Substitutions in a minibinder designed against a DUF1904 domain-containing protein

The starting design was a 78-residue minibinder, modelled with its strands and adjoining loops lying against a helical surface of its target, a DUF1904 domain-containing protein from Bacillota. All structures and binding changes described here were computational predictions, not laboratory measurements.

Target sequence: MPQLRFHGVKKEQIKKFSKDLVDELATLIGCPRDHFVLEAIGSNYIFDGEEIEGYPFIEFAWFDRGLEVQDSAAQIVTKHIKSVGYHEVEVAFMVYETRKYYENGQHY

Starting binder sequence: DDMDDADITILEADDRLATFRADGAGRELYYQAVLNSSADSVTAFELDEEGQPAKPLDEGSELNRRLLREFRAWRAAQ

Computed backbone of the complex, before any changes:
């Protein structure tokens, strides 16, 4: 199940592009749309003792599909975030291992 | 770029997803295109040898614009 955690992106903006984003990623990855989890994360950014303004940082957690698909997924996410007015976007992939991912007490 | 003048054939389609064959520049390439909810753009992927989407087609390309027009025309004829 691909899980996207959006830091530094407003919830209402994610809602605006979420349907198209999921359609494109589901087509790219070849999995059902209902496998995608999108989370808007409320984050407070701290630098040198002060609160600072955040920026778009997206954690994309999934089971590995190879670098070419990964590159395409990053480009799709970046496109949608830029489409709502952001200029700098960071995407980091985290790969699940089946023996470390549990559903209802059972690993995959 | 060299596929800008390709002959485009729809192989299969529904209201959001279409598969195209592009014949041009001595090559035959396959694309799968997702129509956005506003029906004013497509996100398209070149298919690999196993038929899996992999490489995105540049959204600013002439071929992308042609795929959008062909997909919209196909939908209008349904």
């Amino acid at each position: 199940m691909p899980q996207l955690r959006f830091h530094g992106v407003k919830k209402e903006q994610i809602k605006k592009f979420s349907k198209d984003l999921v359609d494109e990623l589901a087509t790219l990855i070849g999995c059902p749309r209902d496998h995608f989890v999108l989370e808007a994360i409320g984050s407070n950014y701290i630098f040198d003792g002060e609160e600072i303004e955040g920026y778009p940082f997206i954690e994309f957690a999934w089971f590995d599909r190879g670098l070419e698909v990964q590159d395409s997924a990053a480009q799709i996410v970046t496109k949608h975030i830029k489409s709502v007015g952001y200029h700098e976007v960071e995407v980091a992939f985290m790969v699940y291992e089946t023996r470390k991912y549990y559903e209802n007490g059972q690993h995959y | 770029d060299d596929m800008d003048d390709a002959d485009i054939t729809i192989l299969e389609a529904d209201d959001r997803l279409a598969t195209f064959r592009a014949d041009g520049a001595g090559r035959e390439l396959y694309y799968q295109a997702v129509l956005n909810s506003s029906a004013d753009s497509v996100t398209a992927f070149e298919l690999d040898e196993e038929g899996q989407p992999a490489k995105p087609l540049d959204e600013g390309s002439e071929l992308n614009r042609r795929l959008l027009r062909e997909f919209r025309a196909w939908r209008a004829a349904q």

In the starting complex, binder Phe45 rested against target Thr27, Leu28 and Ile76. Around it, binder Gln32 met target Thr27, binder Val34 lay against target Asp23, Glu24 and Thr27, and binder Pro53 touched target Leu28. Binder Ala54 contacted target Glu68 and made a backbone hydrogen bond to target Ser72, against which binder Pro56 also packed. Among the other polar contacts, binder Ser37 hydrogen-bonded to target Asp20, and binder Thr43 to target Glu24 and Lys79. Salt bridges joined binder Arg16 to target Asp23 and binder Glu59 to target Lys79.

Mutant Met3Leu behaved in the prediction as a binder equivalent to the starting design. The residue lay in a loop near the binder's amino terminus, where neither methionine nor leucine made a persistent contact with the target. The substitution was not retained.

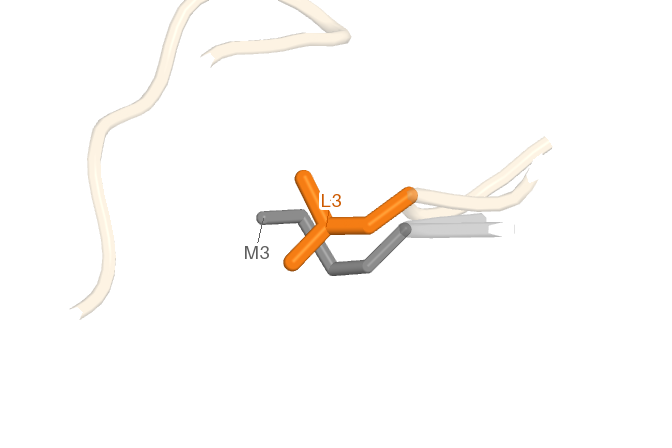
Met3Leu, with the old side chain in gray and the new one in orange; target residues, blue in other close-ups, are too distant to appear. Each close-up shows one of several predicted models, with close polar atoms joined by dashes; the text follows the consensus of the predictions, so the two can differ.

The Leu17Pro mutant, set against the starting design, was a weaker predicted binder. Leu17, in the binder's second strand, only grazed target Thr27, yet the proline mutant could not be placed reliably on the target. Proline lacks an amide hydrogen and restricts the backbone, so a disturbed strand seemed a likelier cause than the loss of so small a contact. Leucine was kept.

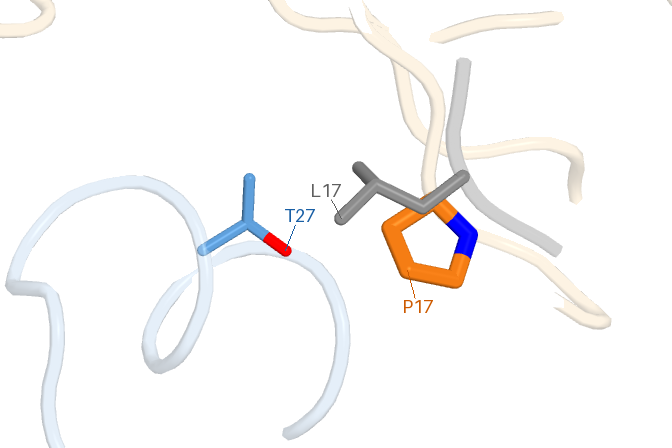
Leu17Pro in the binder, shown with target Thr27.

The model suggested that Phe45Tyr left affinity for the target far lower than before. Phenylalanine had reached from the binder's fourth strand to target Thr27, Leu28 and Ile76, whereas tyrosine gave no dependable bound arrangement. The two differ only by a hydroxyl group, which may have found too little room or no hydrogen-bonding partner on this largely nonpolar patch. The mutant was discarded.

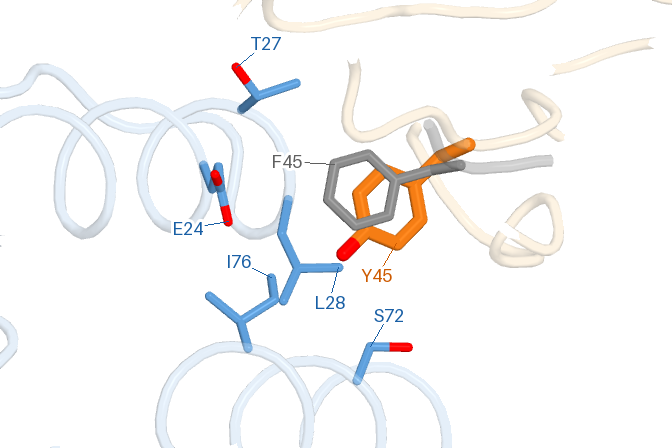
Phe45Tyr among target Glu24, Thr27, Leu28, Ser72 and Ile76.

In the Gln32Lys mutant, the predicted interaction with the target was strengthened. Both side chains packed against target Thr27 from the binder's third strand, so the contacts did not explain the gain. A positive charge may have suited the acidic stretch of target Asp20, Asp23 and Glu24, although the lysine formed no salt bridge with the target. This mutant became the best design so far.

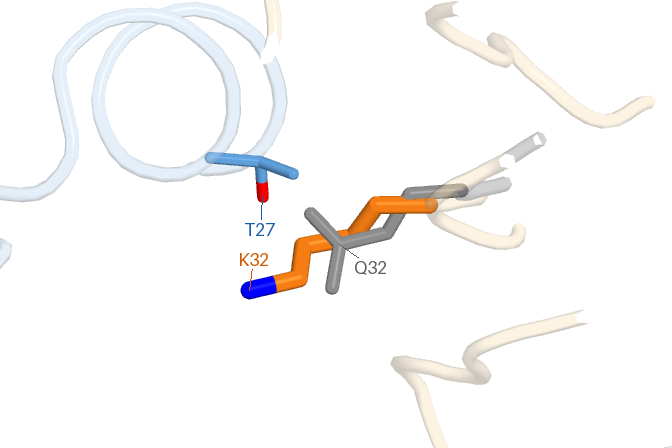
Gln32Lys beside target Thr27.

Computed affinity after Thr43His was reduced relative to the best design so far. Thr43, in the binder's fourth strand, had hydrogen-bonded to both Glu24 and Lys79 of the target. Histidine kept the bond to Lys79 and lay against target Glu24 and Ile76, but no longer hydrogen-bonded to Glu24. The small hydroxyl-bearing side chain was probably better shaped to link the two charged residues, and it was retained.

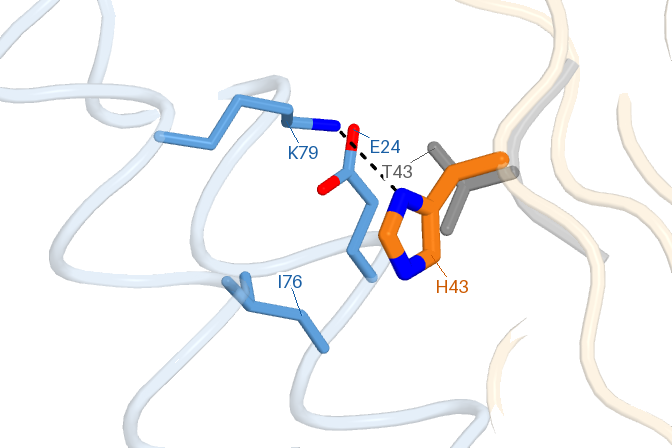
Thr43His with target Glu24, Ile76 and Lys79.

The effect of Asn36Lys was to reduce predicted binding sharply. Asn36 sat in a binder loop and made only marginal contact with target Asp20, and with lysine the model found no convincing placement for the binder. That slight contact did not account for so large a loss. Asparagine may have supported a loop shape that presented neighbouring Ser37 to target Asp20, and it stayed in the design.

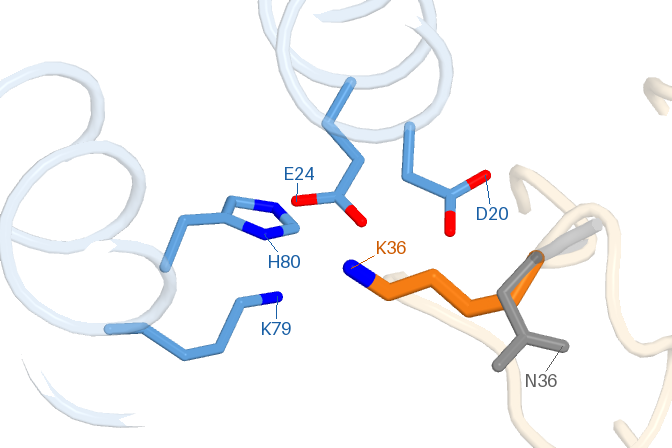
Asn36Lys, laid onto the earlier design's pose, with target Asp20, Glu24, Lys79 and His80.

Mutant Asn36Arg behaved in the model as a severely compromised binder and was also dropped. As with lysine, the glancing contact with target Asp20 gave way to an uncertain complex. Two long, positive side chains had thus fared badly beside an acidic target residue, suggesting that loop geometry or available space mattered more here than opposite charge.

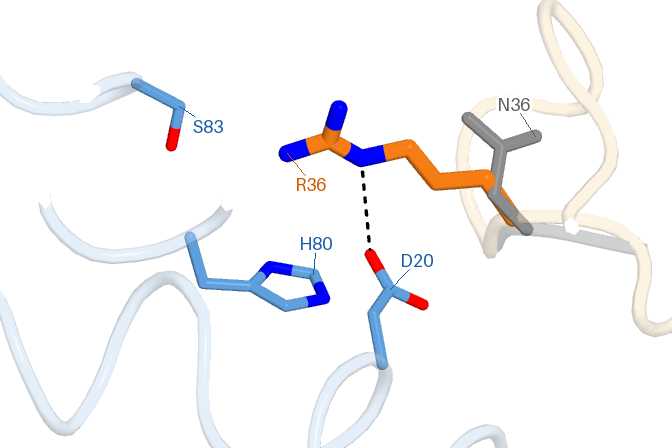
Asn36Arg with target Asp20, His80 and Ser83.

The Lys32Tyr mutant, compared with the best design so far, was predicted to be a much weaker binder. Tyrosine still lay against target Thr27, as glutamine and lysine had, so the contacts again offered no explanation. The three residues together were consistent with a preference for a flexible, positive side chain and a poor fit for a bulky ring. Lys32 was kept.

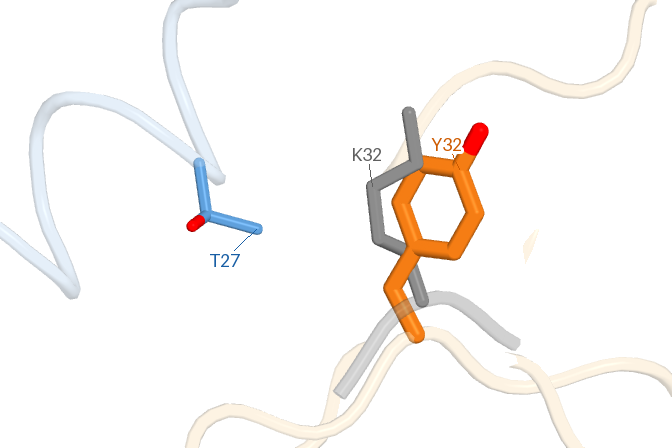
Lys32Tyr next to target Thr27.

The model indicated that Phe45Met left affinity lower than before. Methionine held on to target Leu28 but lost target Thr27 and Ile76, and the binder shifted. In the new position, binder Pro53 reached target Gly30, and binder Pro56 reached target Leu28 and Glu68. However, binder Leu17 and Lys32 came away from target Thr27, and binder Thr43 lost its hydrogen bond to target Glu24. The phenyl ring, which was retained, appeared to seat the binder in a way that a flexible hydrophobic chain did not.

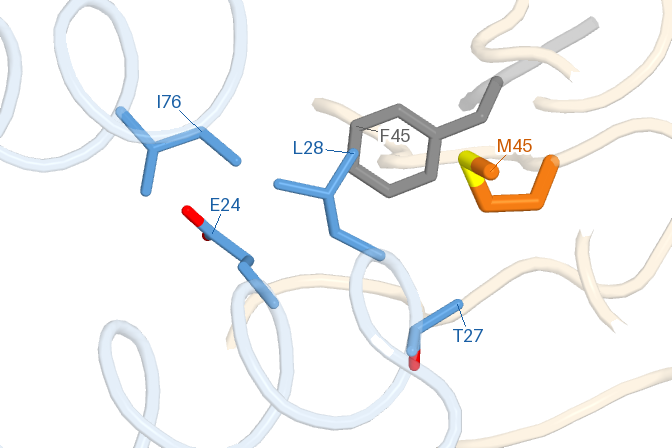
Phe45Met with target Glu24, Thr27, Leu28 and Ile76.

In the Pro53Ile mutant, the modelled strength of the interaction was preserved. Isoleucine took over the contact that this binder loop position made with target Leu28, while adjacent Ala54 lost both its packing against target Glu68 and its backbone hydrogen bond to target Ser72. These losses carried no evident net cost, but there was no gain either, and proline remained.

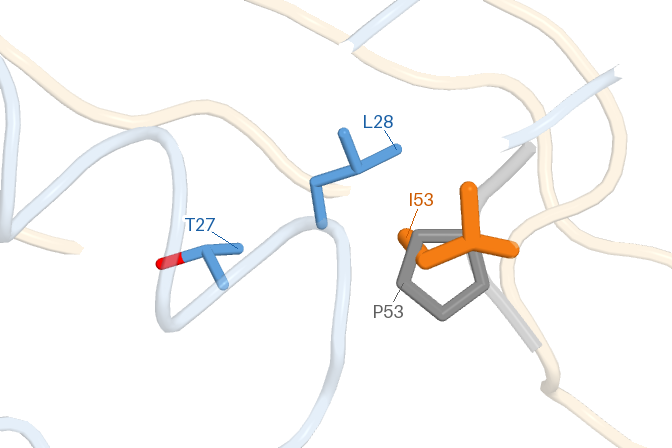
Pro53Ile near target Thr27 and Leu28.

Predicted affinity after Arg72His in the binder was improved. This position lay in the binder's helix, and neither arginine nor histidine made a lasting contact with the target. The contacts therefore gave no reason for the result, although an indirect effect on the binder's fold was possible. The mutant, carrying Gln32Lys + Arg72His, became the best design so far.

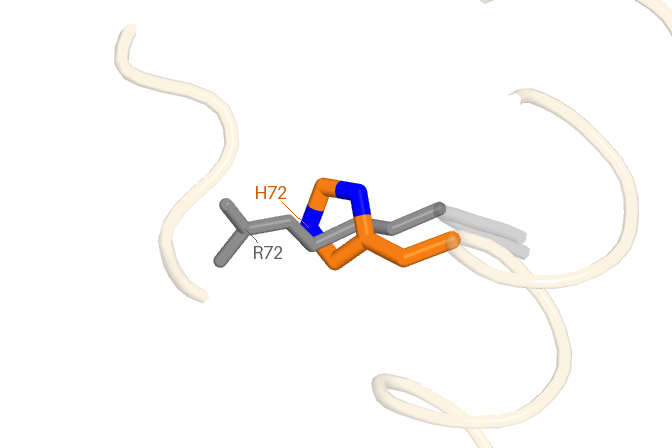
Arg72His in the binder, with no target residue near enough to be drawn.

Val34Ile essentially left predicted binding as it was. In the best design so far, Val34 in the binder's third strand touched target Glu24, and the slightly longer isoleucine also reached target Thr27. The site seemed to accept either β-branched hydrophobic residue without benefiting from the extra carbon. Valine was kept.

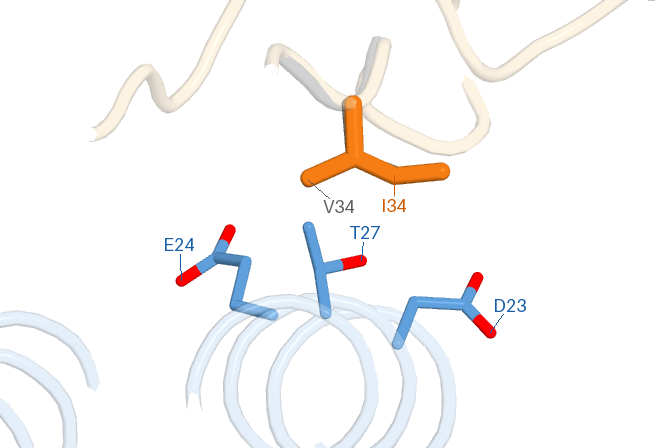
Val34Ile alongside target Asp23, Glu24 and Thr27.

Mutant Leu67Met behaved in the prediction as a binder on a par with the best design so far. Neither residue engaged the target steadily from this position in the binder's helix. The exchange conserved hydrophobic character and approximate size, which probably explained why it was tolerated. It was not carried forward.

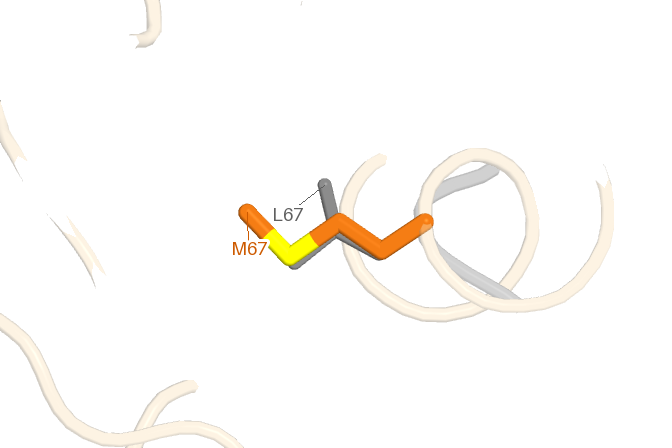
Leu67Met in the binder, with no target residue within drawing distance.

The Pro56Leu mutant, set against the best design so far, was a far stronger predicted binder. Proline, in the binder's fifth strand, had touched only target Ser72. Leucine kept that contact, extended to target Gln75 and Ile76, and made a backbone hydrogen bond to Ser72, while binder Lys55 gained a contact with target Glu68. Replacing proline frees a backbone amide to donate a hydrogen bond, so the gain could have come from the backbone, the broader packing or both. The substitution joined Gln32Lys + Arg72His in the best design so far.

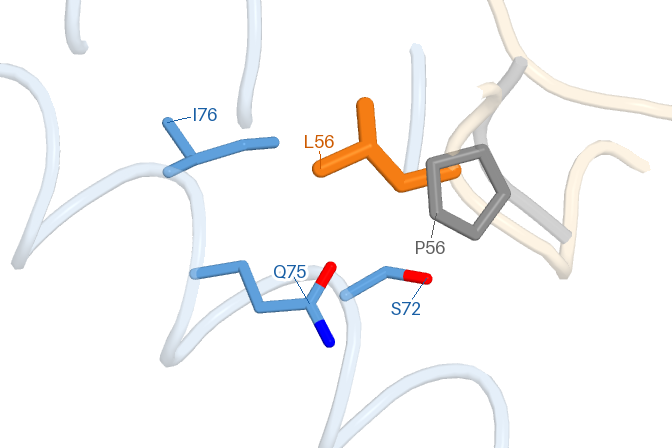
Pro56Leu with target Ser72, Gln75 and Ile76.

The model suggested that Leu56Val left affinity about where it was. Valine preserved the backbone hydrogen bond to target Ser72 and the packing against target Ser72 and Gln75, but fell short of target Ile76. Reaching Ile76 from this position therefore appeared dispensable, and the advantage over proline more likely lay in the features that leucine and valine shared. Leucine stayed.

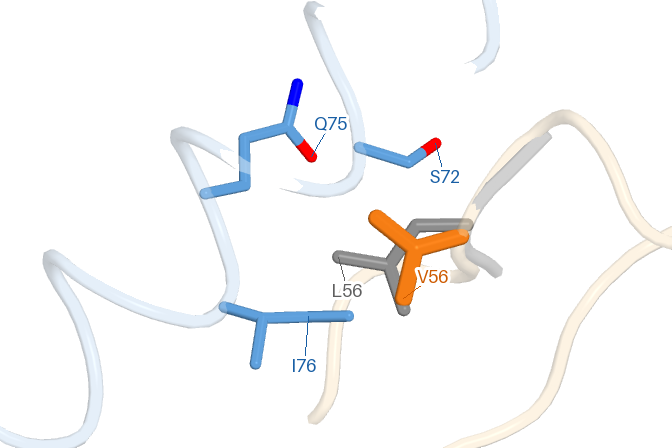
Leu56Val facing target Ser72, Gln75 and Ile76.

Computed affinity after Glu59Asp was essentially unchanged. Glutamate in this binder loop had both packed against target Lys79 and formed a salt bridge with it, and the shorter aspartate kept only the salt bridge. The extra packing seemed to add little, although the value of the charge itself was not tested. Glu59 was retained.

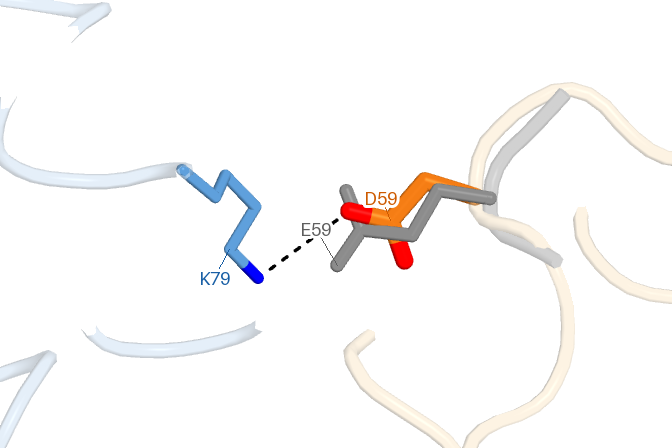
Glu59Asp beside target Lys79.

The effect of Phe45Ser was to reduce predicted binding greatly. Where the binder's phenylalanine had covered target Thr27, Leu28 and Ile76, serine scarcely reached Leu28. A small polar side chain presumably left this hydrophobic patch unfilled, and the mutant was discarded. Together with the tyrosine and methionine results, this pointed to a need for both the shape and the nonpolar character of the phenyl ring.

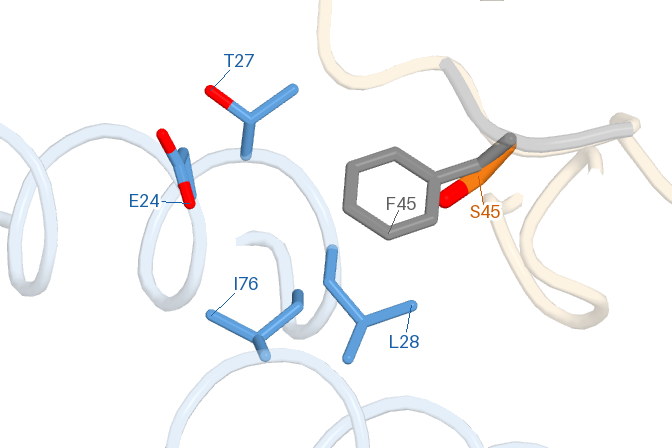
Phe45Ser with target Glu24, Thr27, Leu28 and Ile76.

The best design overall was Gln32Lys + Pro56Leu + Arg72His. It was predicted to bind far better than the starting design, and its interface was modelled with confidence.

Final binder sequence: DDMDDADITILEADDRLATFRADGAGRELYYKAVLNSSADSVTAFELDEEGQPAKLLDEGSELNRRLLREFHAWRAAQ

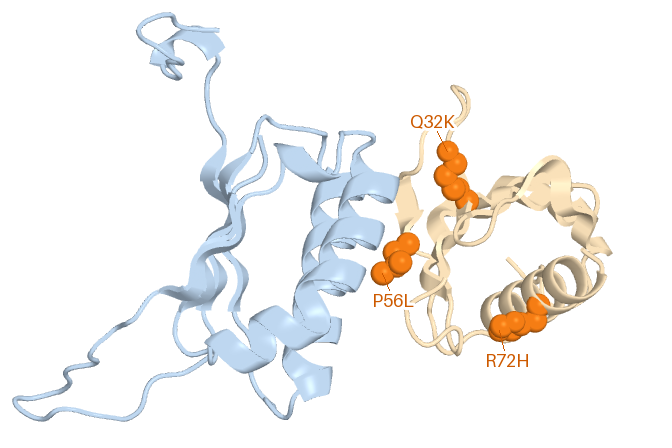
The whole final complex, with the target in pale blue, the binder in pale orange and the side chains changed by Gln32Lys + Pro56Leu + Arg72His as orange spheres.

Taken together, the predictions favored a binder anchored by phenylalanine at position 45, lying across target Thr27, Leu28 and Ile76. At binder position 56 they favored leucine or valine over proline, with the backbone hydrogen-bonded to target Ser72 and the side chain reaching target Gln75. Threonine was preferred to histidine at binder position 43, where it linked target Glu24 and Lys79, and lysine was the best residue tried at position 32, over target Thr27. Histidine at binder position 72 was favored for reasons the contacts did not reveal.

Around these positions, the favored design paired binder Arg16 with target Asp23 and binder Ser37 with target Asp20, although neither was varied. The predictions accepted either acidic residue at binder position 59 opposite target Lys79, valine or isoleucine at 34, and proline or isoleucine at 53. They argued against proline at binder strand positions 17 and 56, tyrosine at 32, lysine or arginine in place of Asn36, and tyrosine, methionine or serine in place of Phe45.